# Reading a nanobody's interface with a NIPSNAP protein

## The starting design

The starting design is a nanobody (VHH) modelled against a NIPSNAP domain-containing protein from Sulfobacillus thermosulfidooxidans. Every structure and change in binding described here is a prediction, not a measurement.

Target sequence: MAYIWVRSAVMRPERVLDAMTWAKQVTAYVNTLSEHQMSALYPFTGNQRQILWTCRHESLESLEQWIVRVRDDAGYIRMVETAQPGTFIMEMDDNILRILD

Starting binder: QVQLQESGGGLVQTGGSLRLSCKASGRTSNIVRMAWSRQAPGKQREFVASINIDTLRAYYSGSVKGRFTVSRDNAKETVYLQMNDLKPEDSAVYYCAAFGFVKEGGLEVLKTYWGRGTQVTVSS

The two are predicted to dock like this:
């Protein structure tokens, strides 16, 4: 069974460049914490005030271990605390989806 | 600003060893993590190894675990990748990256720096 973690974030319209820059930087950093690579995505169509991140895992256990490793990483915490992303990101939702095959 | 200079690439036979170096210069005291990635022709760039500069905690991809070791010098300016038991599938351009916090307008911002890469070729 494969799963995908999806985080969606709504950008403040006046701070789109800051939000996209931060999204790329946090993604590059998090991708040094394990072989599980997340992608930052900007919708080509649809709600163009969103950024999405996706990360695929082969089990819920792997996904939970990855979430905990990222959440507890001092560098990640420092990025969130010092960037204050609430000043350029308004809302954030996380979903875990099971891949149908 | 941080500048990264990679060295130590080359041609080696299967089963051999190489040691890559990545020297950071400039504002290096703010670097918190350095990483190695690689890209073979026709493939996407992939994570190889990373190290926390202060704690020395390292992470490895499954394909290199047990064969590769990442380390750094006492001055925290150079990171090494010791590659042992090399296989033809390890052939790639190896890139160094550094991650450091800098202050811009009173705020801390994470900056990512990349090297130009060094070629590793493993022959049969």
């Amino acid at each position: 069974m494969a799963y995908i973690w999806v985080r969606s974030a709504v950008m403040r319209p006046e701070r789109v460049l800051d939000a996209m820059t931060w999204a790329k930087q946090v993604t590059a950093y998090v991708n040094t914490l394990s072989e599980h690579q997340m992608s930052a995505l900007y919708p080509f169509t649809g709600n163009q005030r969103q950024i999405l991140w996706t990360c695929r895992h082969e089990s819920l256990e792997s996904l939970e271990q990855w979430i905990v490793r990222v959440r507890d990483d001092a560098g990640y915490i420092r990025m969130v605390e010092t960037a204050q992303p609430g000043t350029f990101i308004m809302e954030m939702d996380d979903n875990i989806l099971r891949i149908l095959d | 600003q941080v500048q990264l200079q990679e060295s130590g690439g080359g041609l080696v036979q299967t089963g051999g060893s190489l040691r890559l170096s990545c020297k950071a210069s400039g504002r290096t005291s703010n670097i918190v993590r350095m990483a190695w990635s690689r890209q073979a022709p026709g493939k996407q760039r992939e994570f190889v190894a990373s190290i926390n500069i202060d704690t020395l905690r390292a992470y490895y991809s499954g394909s290199v675990k047990g064969r590769f070791t990442v380390s750094r010098d006492n001055a925290k300016e150079t990171v090494y990748l010791q590659m042992n038991d090399l296989k033809p599938e390890d052939s790639a351009v190896y890139y160094c990256a550094a991650f450091g916090f800098v202050k811009e307008g009173g705020l801390e911002v994470l900056k990512t720096y990349w090297g130009r890469g060094t070629q590793v070729t493993v022959s049969s």

Numbering runs sequentially along each chain, without an antibody scheme, and all mutations are in the binder.

The nanobody sits across a target helix. Binder R33 and A35 (CDR1), S50 and Y59 (CDR2), and F99 (CDR3) cover target A28, Y29, T32 and L33, with Y59 also reaching target R69. Framework F47 and G62 meet the adjoining target loop at E35. Further along CDR3, F101, E108 and L110 meet another target helix at R78, M79 and T82.

Each step is compared with the reference, the best design so far.

## Around target Y29 and L33

Step 1. Is the R33Y, F101M variant affinity-enhancing, affinity-reducing or neutral?

Result: Strongly affinity-reducing, by prediction. Binder R33 lies against target Y29 and L33, and F101 against target R78 and M79. The variant gives up a charge at one site and a ring at the other, and cannot be placed reliably, so its new contacts are unknown.

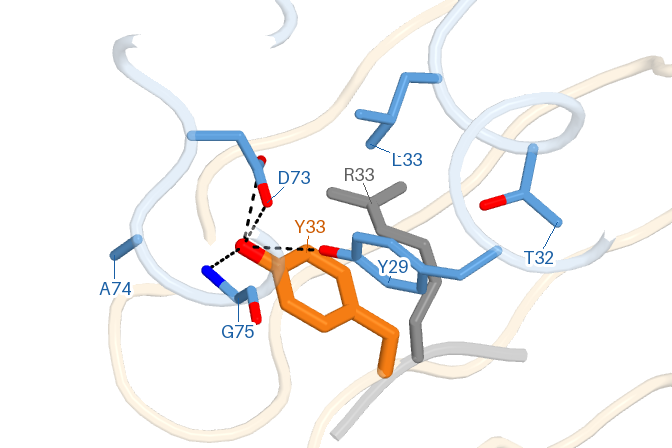
Binder R33Y near target Y29, L33 and D73, with the old side chain gray, the new one orange and target residues blue, as in every close-up. Throughout, dashed lines are the polar contacts of just the one model drawn; a bond that most other predictions lack is treated as absent in the text.

Step 2. Could Y59W, F99L, L110G and K111L boost binding?

Result: No, they likely reduce it sharply. Binder F99 covers target A28, Y29 and T32, while L110 rests on target Y29 and M79. Shrinking both may strip away hydrophobic packing, though no dependable model emerges to separate this from the other mutations.

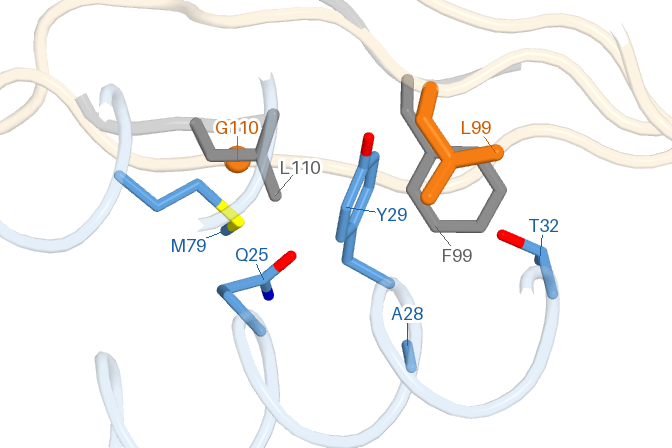
Binder F99L and L110G beside target A28, Y29, T32 and M79.

Step 3. Are R33E and Y59N expected to increase affinity?

Result: No; a large decrease is expected. Both binder residues normally touch target L33. Reversing one's charge and removing the other's ring leaves the binding position uncertain, and either could be responsible.

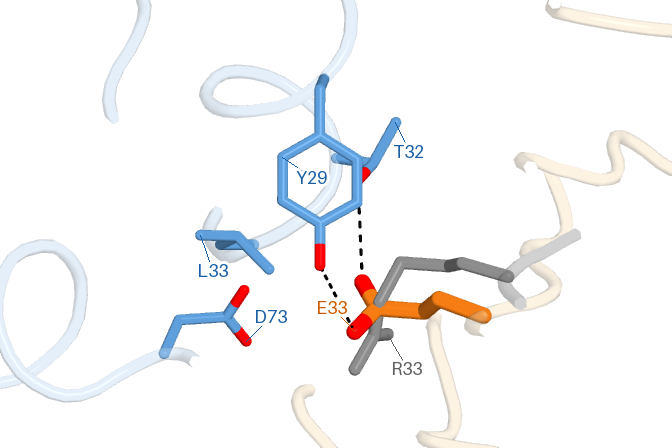
Binder R33E among target Y29, T32, L33 and D73.

## CDR3 and the interface rim

Step 4. If we make K103P and L107T, do we lose affinity?

Result: No, we gain it in the prediction, and this becomes the reference. Binder position 103 makes no lasting contact, and 107 only grazes target T82, before and after. The contacts do not explain the gain; proline may stiffen the loop.

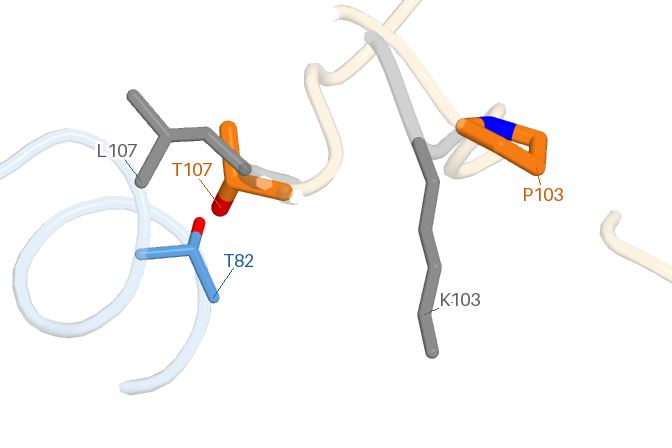
Binder L107T and K103P, shown with target T82.

Step 5. How does the Y59F, F99L, F101L, T112N variant classify?

Result: Predicted to be strongly affinity-reducing, with no trustworthy placement. Binder F99 and F101 each lay a ring against a target helix. Leucine is also hydrophobic but may not cover the same surface. The mutations at 59 and 112 could contribute too.

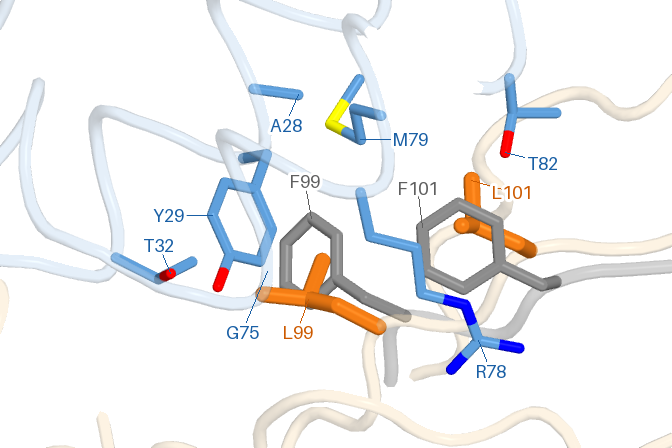
Binder F99L and F101L near target Y29, T32, R78 and M79.

Step 6. Could F99W with F101N strengthen binding?

Result: No, binding likely falls steeply, and the complex cannot be modelled with confidence. Tryptophan may crowd target Y29 and T32, while small, polar asparagine may cover target M79 poorly.

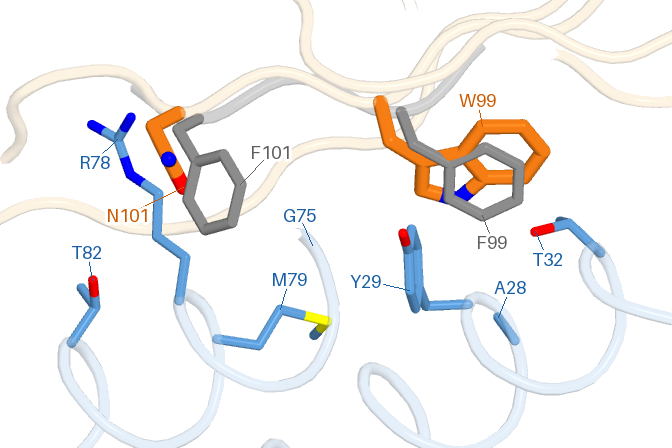
Binder F99W and F101N near target Y29, T32, R78 and M79.

Step 7. Should D54E and T112E raise affinity?

Result: Yes, an increase is expected, and both are carried forward. Binder position 54 stays clear of the target, and 112 still just brushes target A28. Binder S61 now meets target E35, but the mutated residues' own contacts offer no explanation.

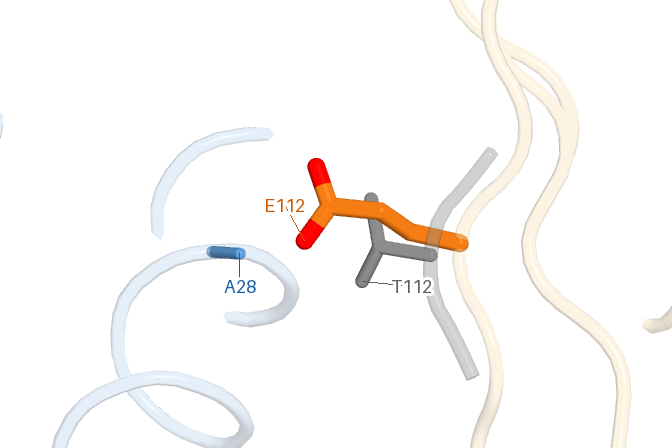
Binder T112E beside target A28.

## CDR1 and CDR2 near target R69 and D73

Step 8. Do R33Y and Y59F cost us affinity?

Result: Yes, predicted affinity falls heavily, and the model finds no secure fit. In the current reference, binder R33 also forms a salt bridge with target D73. Tyrosine cannot supply that charge, a plausible cause, although Y59F also removes a hydroxyl.

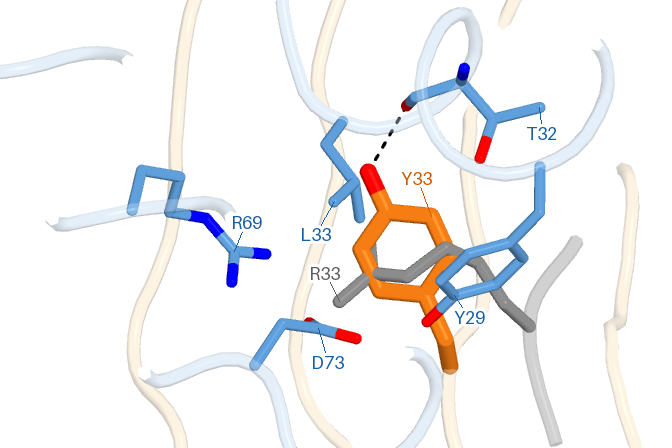
Binder R33Y among target Y29, L33, R69 and D73.

Step 9. Which class fits R33K, S50T, Y59A and F101S together?

Result: Strongly affinity-reducing, as computed, with the placement unresolved. Lysine keeps the charge at binder position 33, but threonine adds bulk where S50 hydrogen-bonds to the backbone of target T32, and two contacting rings disappear. Lysine alone cannot be judged from this.

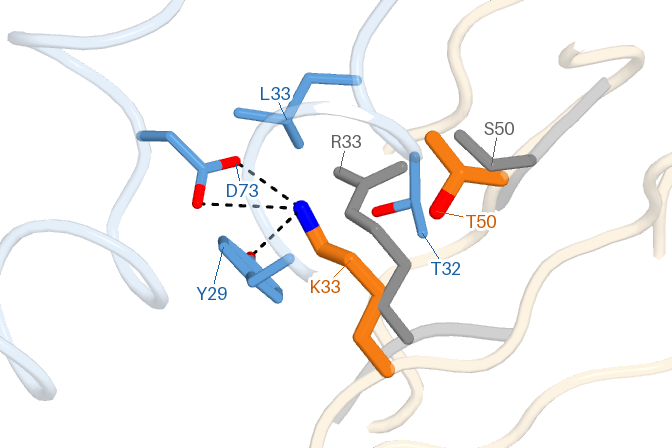
Binder R33K and S50T near target Y29, T32, L33 and D73.

Step 10. Could N30G, N52D, Y59E and K111L boost binding?

Result: Yes, they likely do, giving a new reference. Binder E59 keeps tyrosine's contact with target L33 and forms a salt bridge with target R69. That pairing is a plausible source of the gain, though it is not isolated. Positions 30 and 111 make no regular contact.

The gain comes despite like charges drawing close: binder D52 to target D73, and binder R33 and R57 to target R69, against which R57 now rests. Binder S61 loses its contact with target E35.

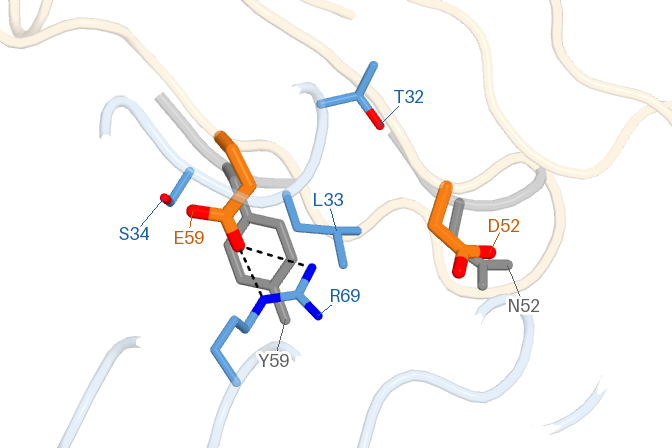
Binder Y59E and N52D near target T32, L33, S34 and R69.

## CDR3 near target R78

Step 11. Are E108Y and E112Y expected to increase affinity?

Result: No; a large decrease is expected. Binder E108 pairs with target R78 and leans on T82, whereas tyrosine hardly reaches either. Binder Y112 gains packing against target A28, and E59 against target S34, but these apparently cannot replace the salt bridge.

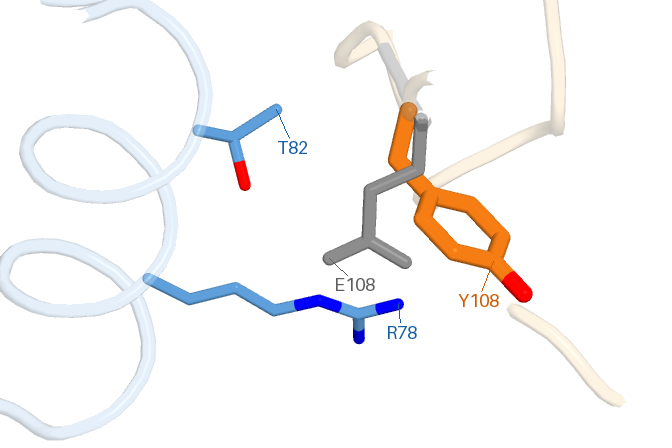
Binder E108Y beside target R78 and T82.

Step 12. If we make G30N, L56G, E59Y and E108D, do we lose affinity?

Result: Yes, modelled affinity falls. Binder Y59 still touches target L33 and R69, but the salt bridge is gone, as is binder R57's contact with R69. Binder R33 gains a hydrogen bond to target Y29, D108 keeps glutamate's contacts, and positions 30 and 56 stay off the target. The lost charge pair may matter, but the shorter acid at 108 could too.

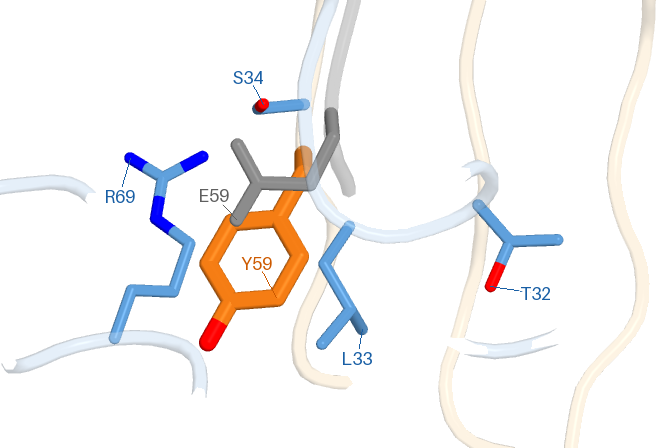
Binder E59Y near target T32, L33, S34 and R69.

Step 13. How would you classify the S50G, F99P, T107Y, E108Q variant?

Result: Strongly affinity-reducing in the model. Binder G50 loses the hydrogen bond to target T32, P99 misses target A28, and neutral Q108 leaves target R78. Binder R33 also loses its salt bridge with target D73. Y107 gains contact with target Q25, T82 and A83, evidently too little to compensate.

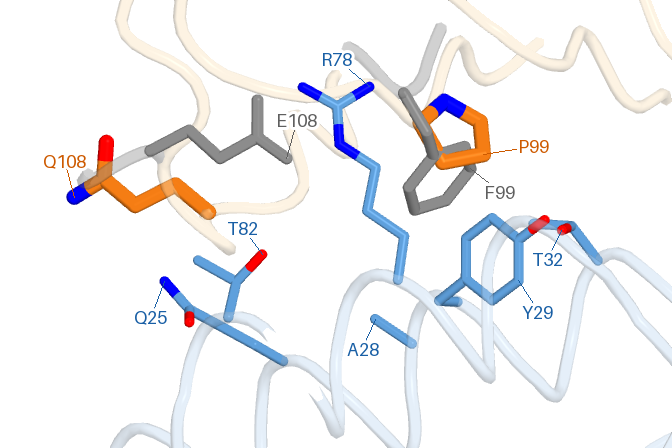
Binder F99P and E108Q near target A28, Y29, T32 and R78.

Step 14. Could R57K and E108D improve binding?

Result: No, they likely reduce it. Binder K57 remains near target R69 but no longer packs against it. D108 keeps the salt bridge with target R78, yet this time loses contact with T82. Both mutations preserve charge, so shape or reach may matter.

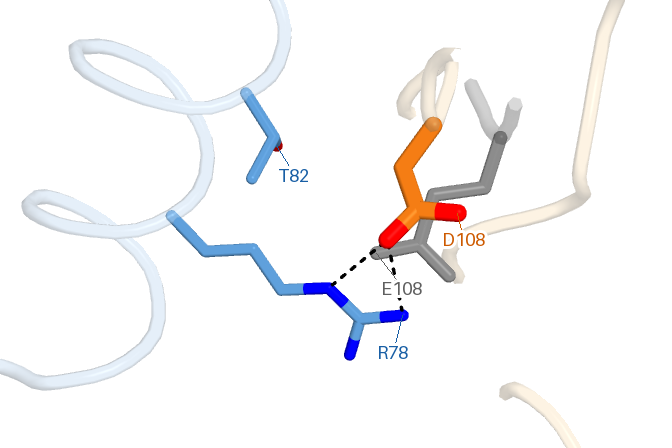
Binder E108D beside target R78 and T82.

Step 15. Should S50M, E108R, V109E and L110S raise affinity?

Result: No; a large drop is expected, and no convincing complex forms in the model. Binder R108 would face the like charge of target R78, S110 would offer little to target Y29 and M79, and M50 might crowd target T32. Their separate effects, and that of V109E, are unknown.

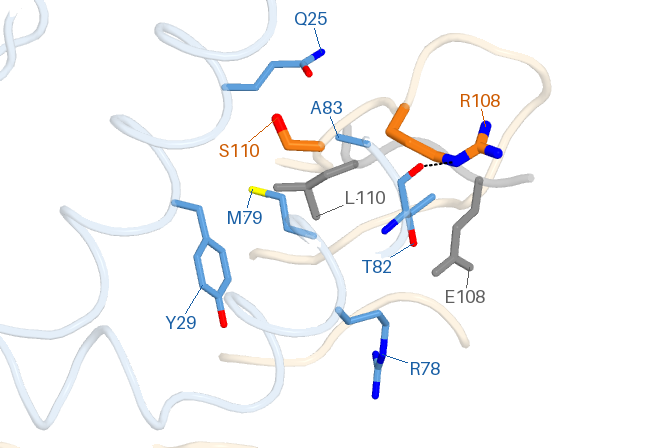
Binder L110S and E108R near target Y29, R78, M79 and T82.

## The face over target T32 and its neighbours

Step 16. If we make I31V and R57K, do we lose affinity?

Result: No, predicted affinity is about the same, and the reference stays. Binder position 31 remains off the target, and K57 again gives up packing against target R69. Elsewhere, binder F47 trades target S34 for Q37, and binder K65 pairs with target E35. Since R57K is tolerated here, E108D is the likelier cause of the loss in step 14.

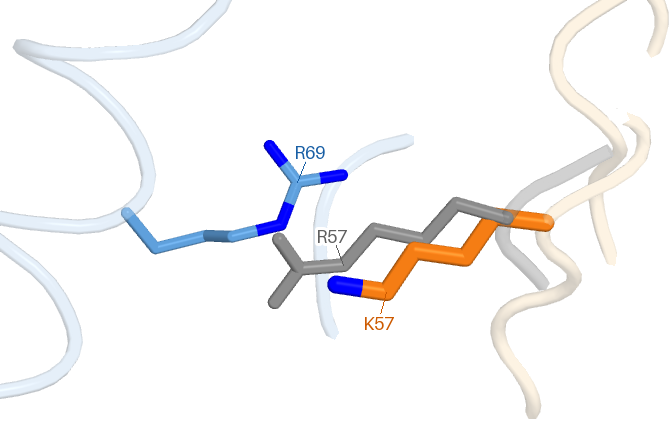
Binder R57K beside target R69.

Step 17. Is the S50L, E59P variant enhancing, reducing or neutral?

Result: Predicted to reduce affinity greatly, leaving the binder's position in doubt. Leucine lacks the hydroxyl that binder S50 offers target T32. Proline cannot form a salt bridge with target R69 and may distort the binder's backbone.

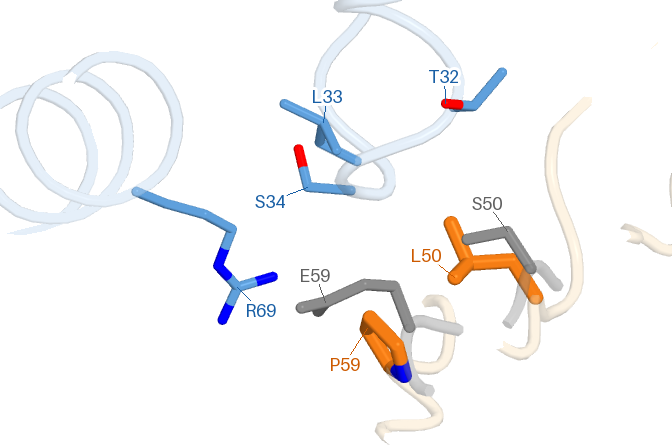
Binder E59P and S50L near target T32, L33, S34 and R69.

Step 18. Could R33W and T107S boost binding?

Result: No, they likely weaken it greatly, and no reliable pose emerges. Binder T107 only skims target T82, so suspicion falls on R33W. It puts a bulky, neutral ring where arginine runs along target Y29, T32 and L33 and pairs with D73.

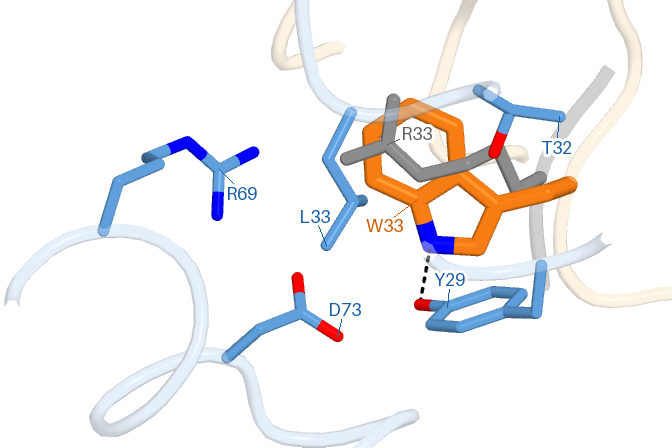
Binder R33W among target Y29, T32, L33 and D73.

Step 19. Are R33H, F99I, V109I and L110D expected to increase affinity?

Result: No; a large decrease is expected, and the binder shifts. Binder H33 hydrogen-bonds to target T32 but loses D73, I99 misses target A28, and D110 leaves target Y29 and M79. Binder I109 picks up target A28 and Y29, while A35 and F47 slip off target T32 and S50's hydrogen bond moves to target L33. The new contacts seem a poor exchange.

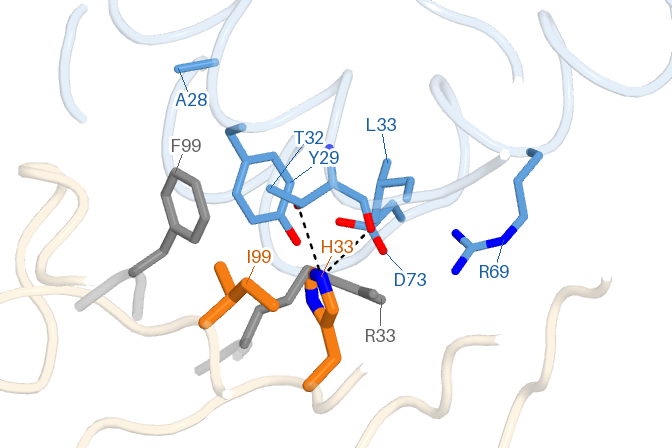
Binder R33H and F99I near target A28, Y29, T32 and D73.

## The whole interface

The best design is the reference from step 10, carrying N30G, N52D, D54E, Y59E, K103P, L107T, K111L and T112E. It is predicted to bind far better than the start, and its interface is modelled with confidence.

Final binder: QVQLQESGGGLVQTGGSLRLSCKASGRTSGIVRMAWSRQAPGKQREFVASIDIETLRAEYSGSVKGRFTVSRDNAKETVYLQMNDLKPEDSAVYYCAAFGFVPEGGTEVLLEYWGRGTQVTVSS

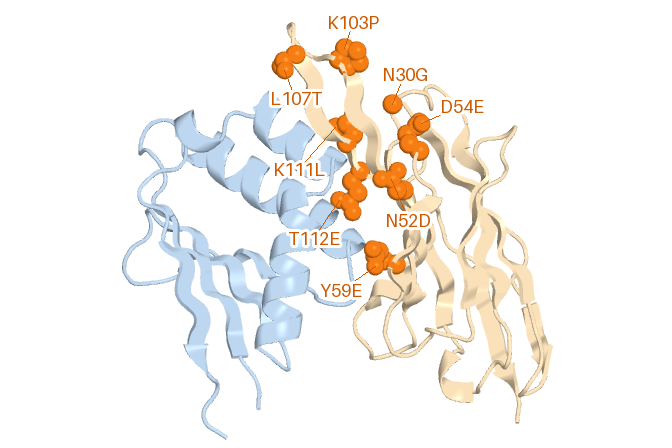
The final complex, with the target pale blue, the binder pale orange and the side chains that differ from the start as orange spheres.

## What this target wants

The predictions favor close packing over target A28, Y29, T32, L33 and M79. That means keeping phenylalanines at binder positions 99 and 101, leucine at 110, and a small, hydrogen-bonding serine at 50. Binder A35 and F47 complete the contact with target T32, though neither was varied.

Around this patch, the predictions favor complementary charges: binder R33 for target D73, binder E59 for target R69, and binder E108 for target R78. Tyrosine is workable at 59, and glutamate appears preferable to aspartate at 108.

They disfavor variants that replace R33, remove or reverse the charge at 108, resize 50, or give up the hydrophobic side chains at 99, 101 and 110. Apart from Y59E, the retained mutations lie at or beyond the interface rim, which appears to be the safer place to explore. Because mutations always came in groups, these preferences for individual positions remain inferences.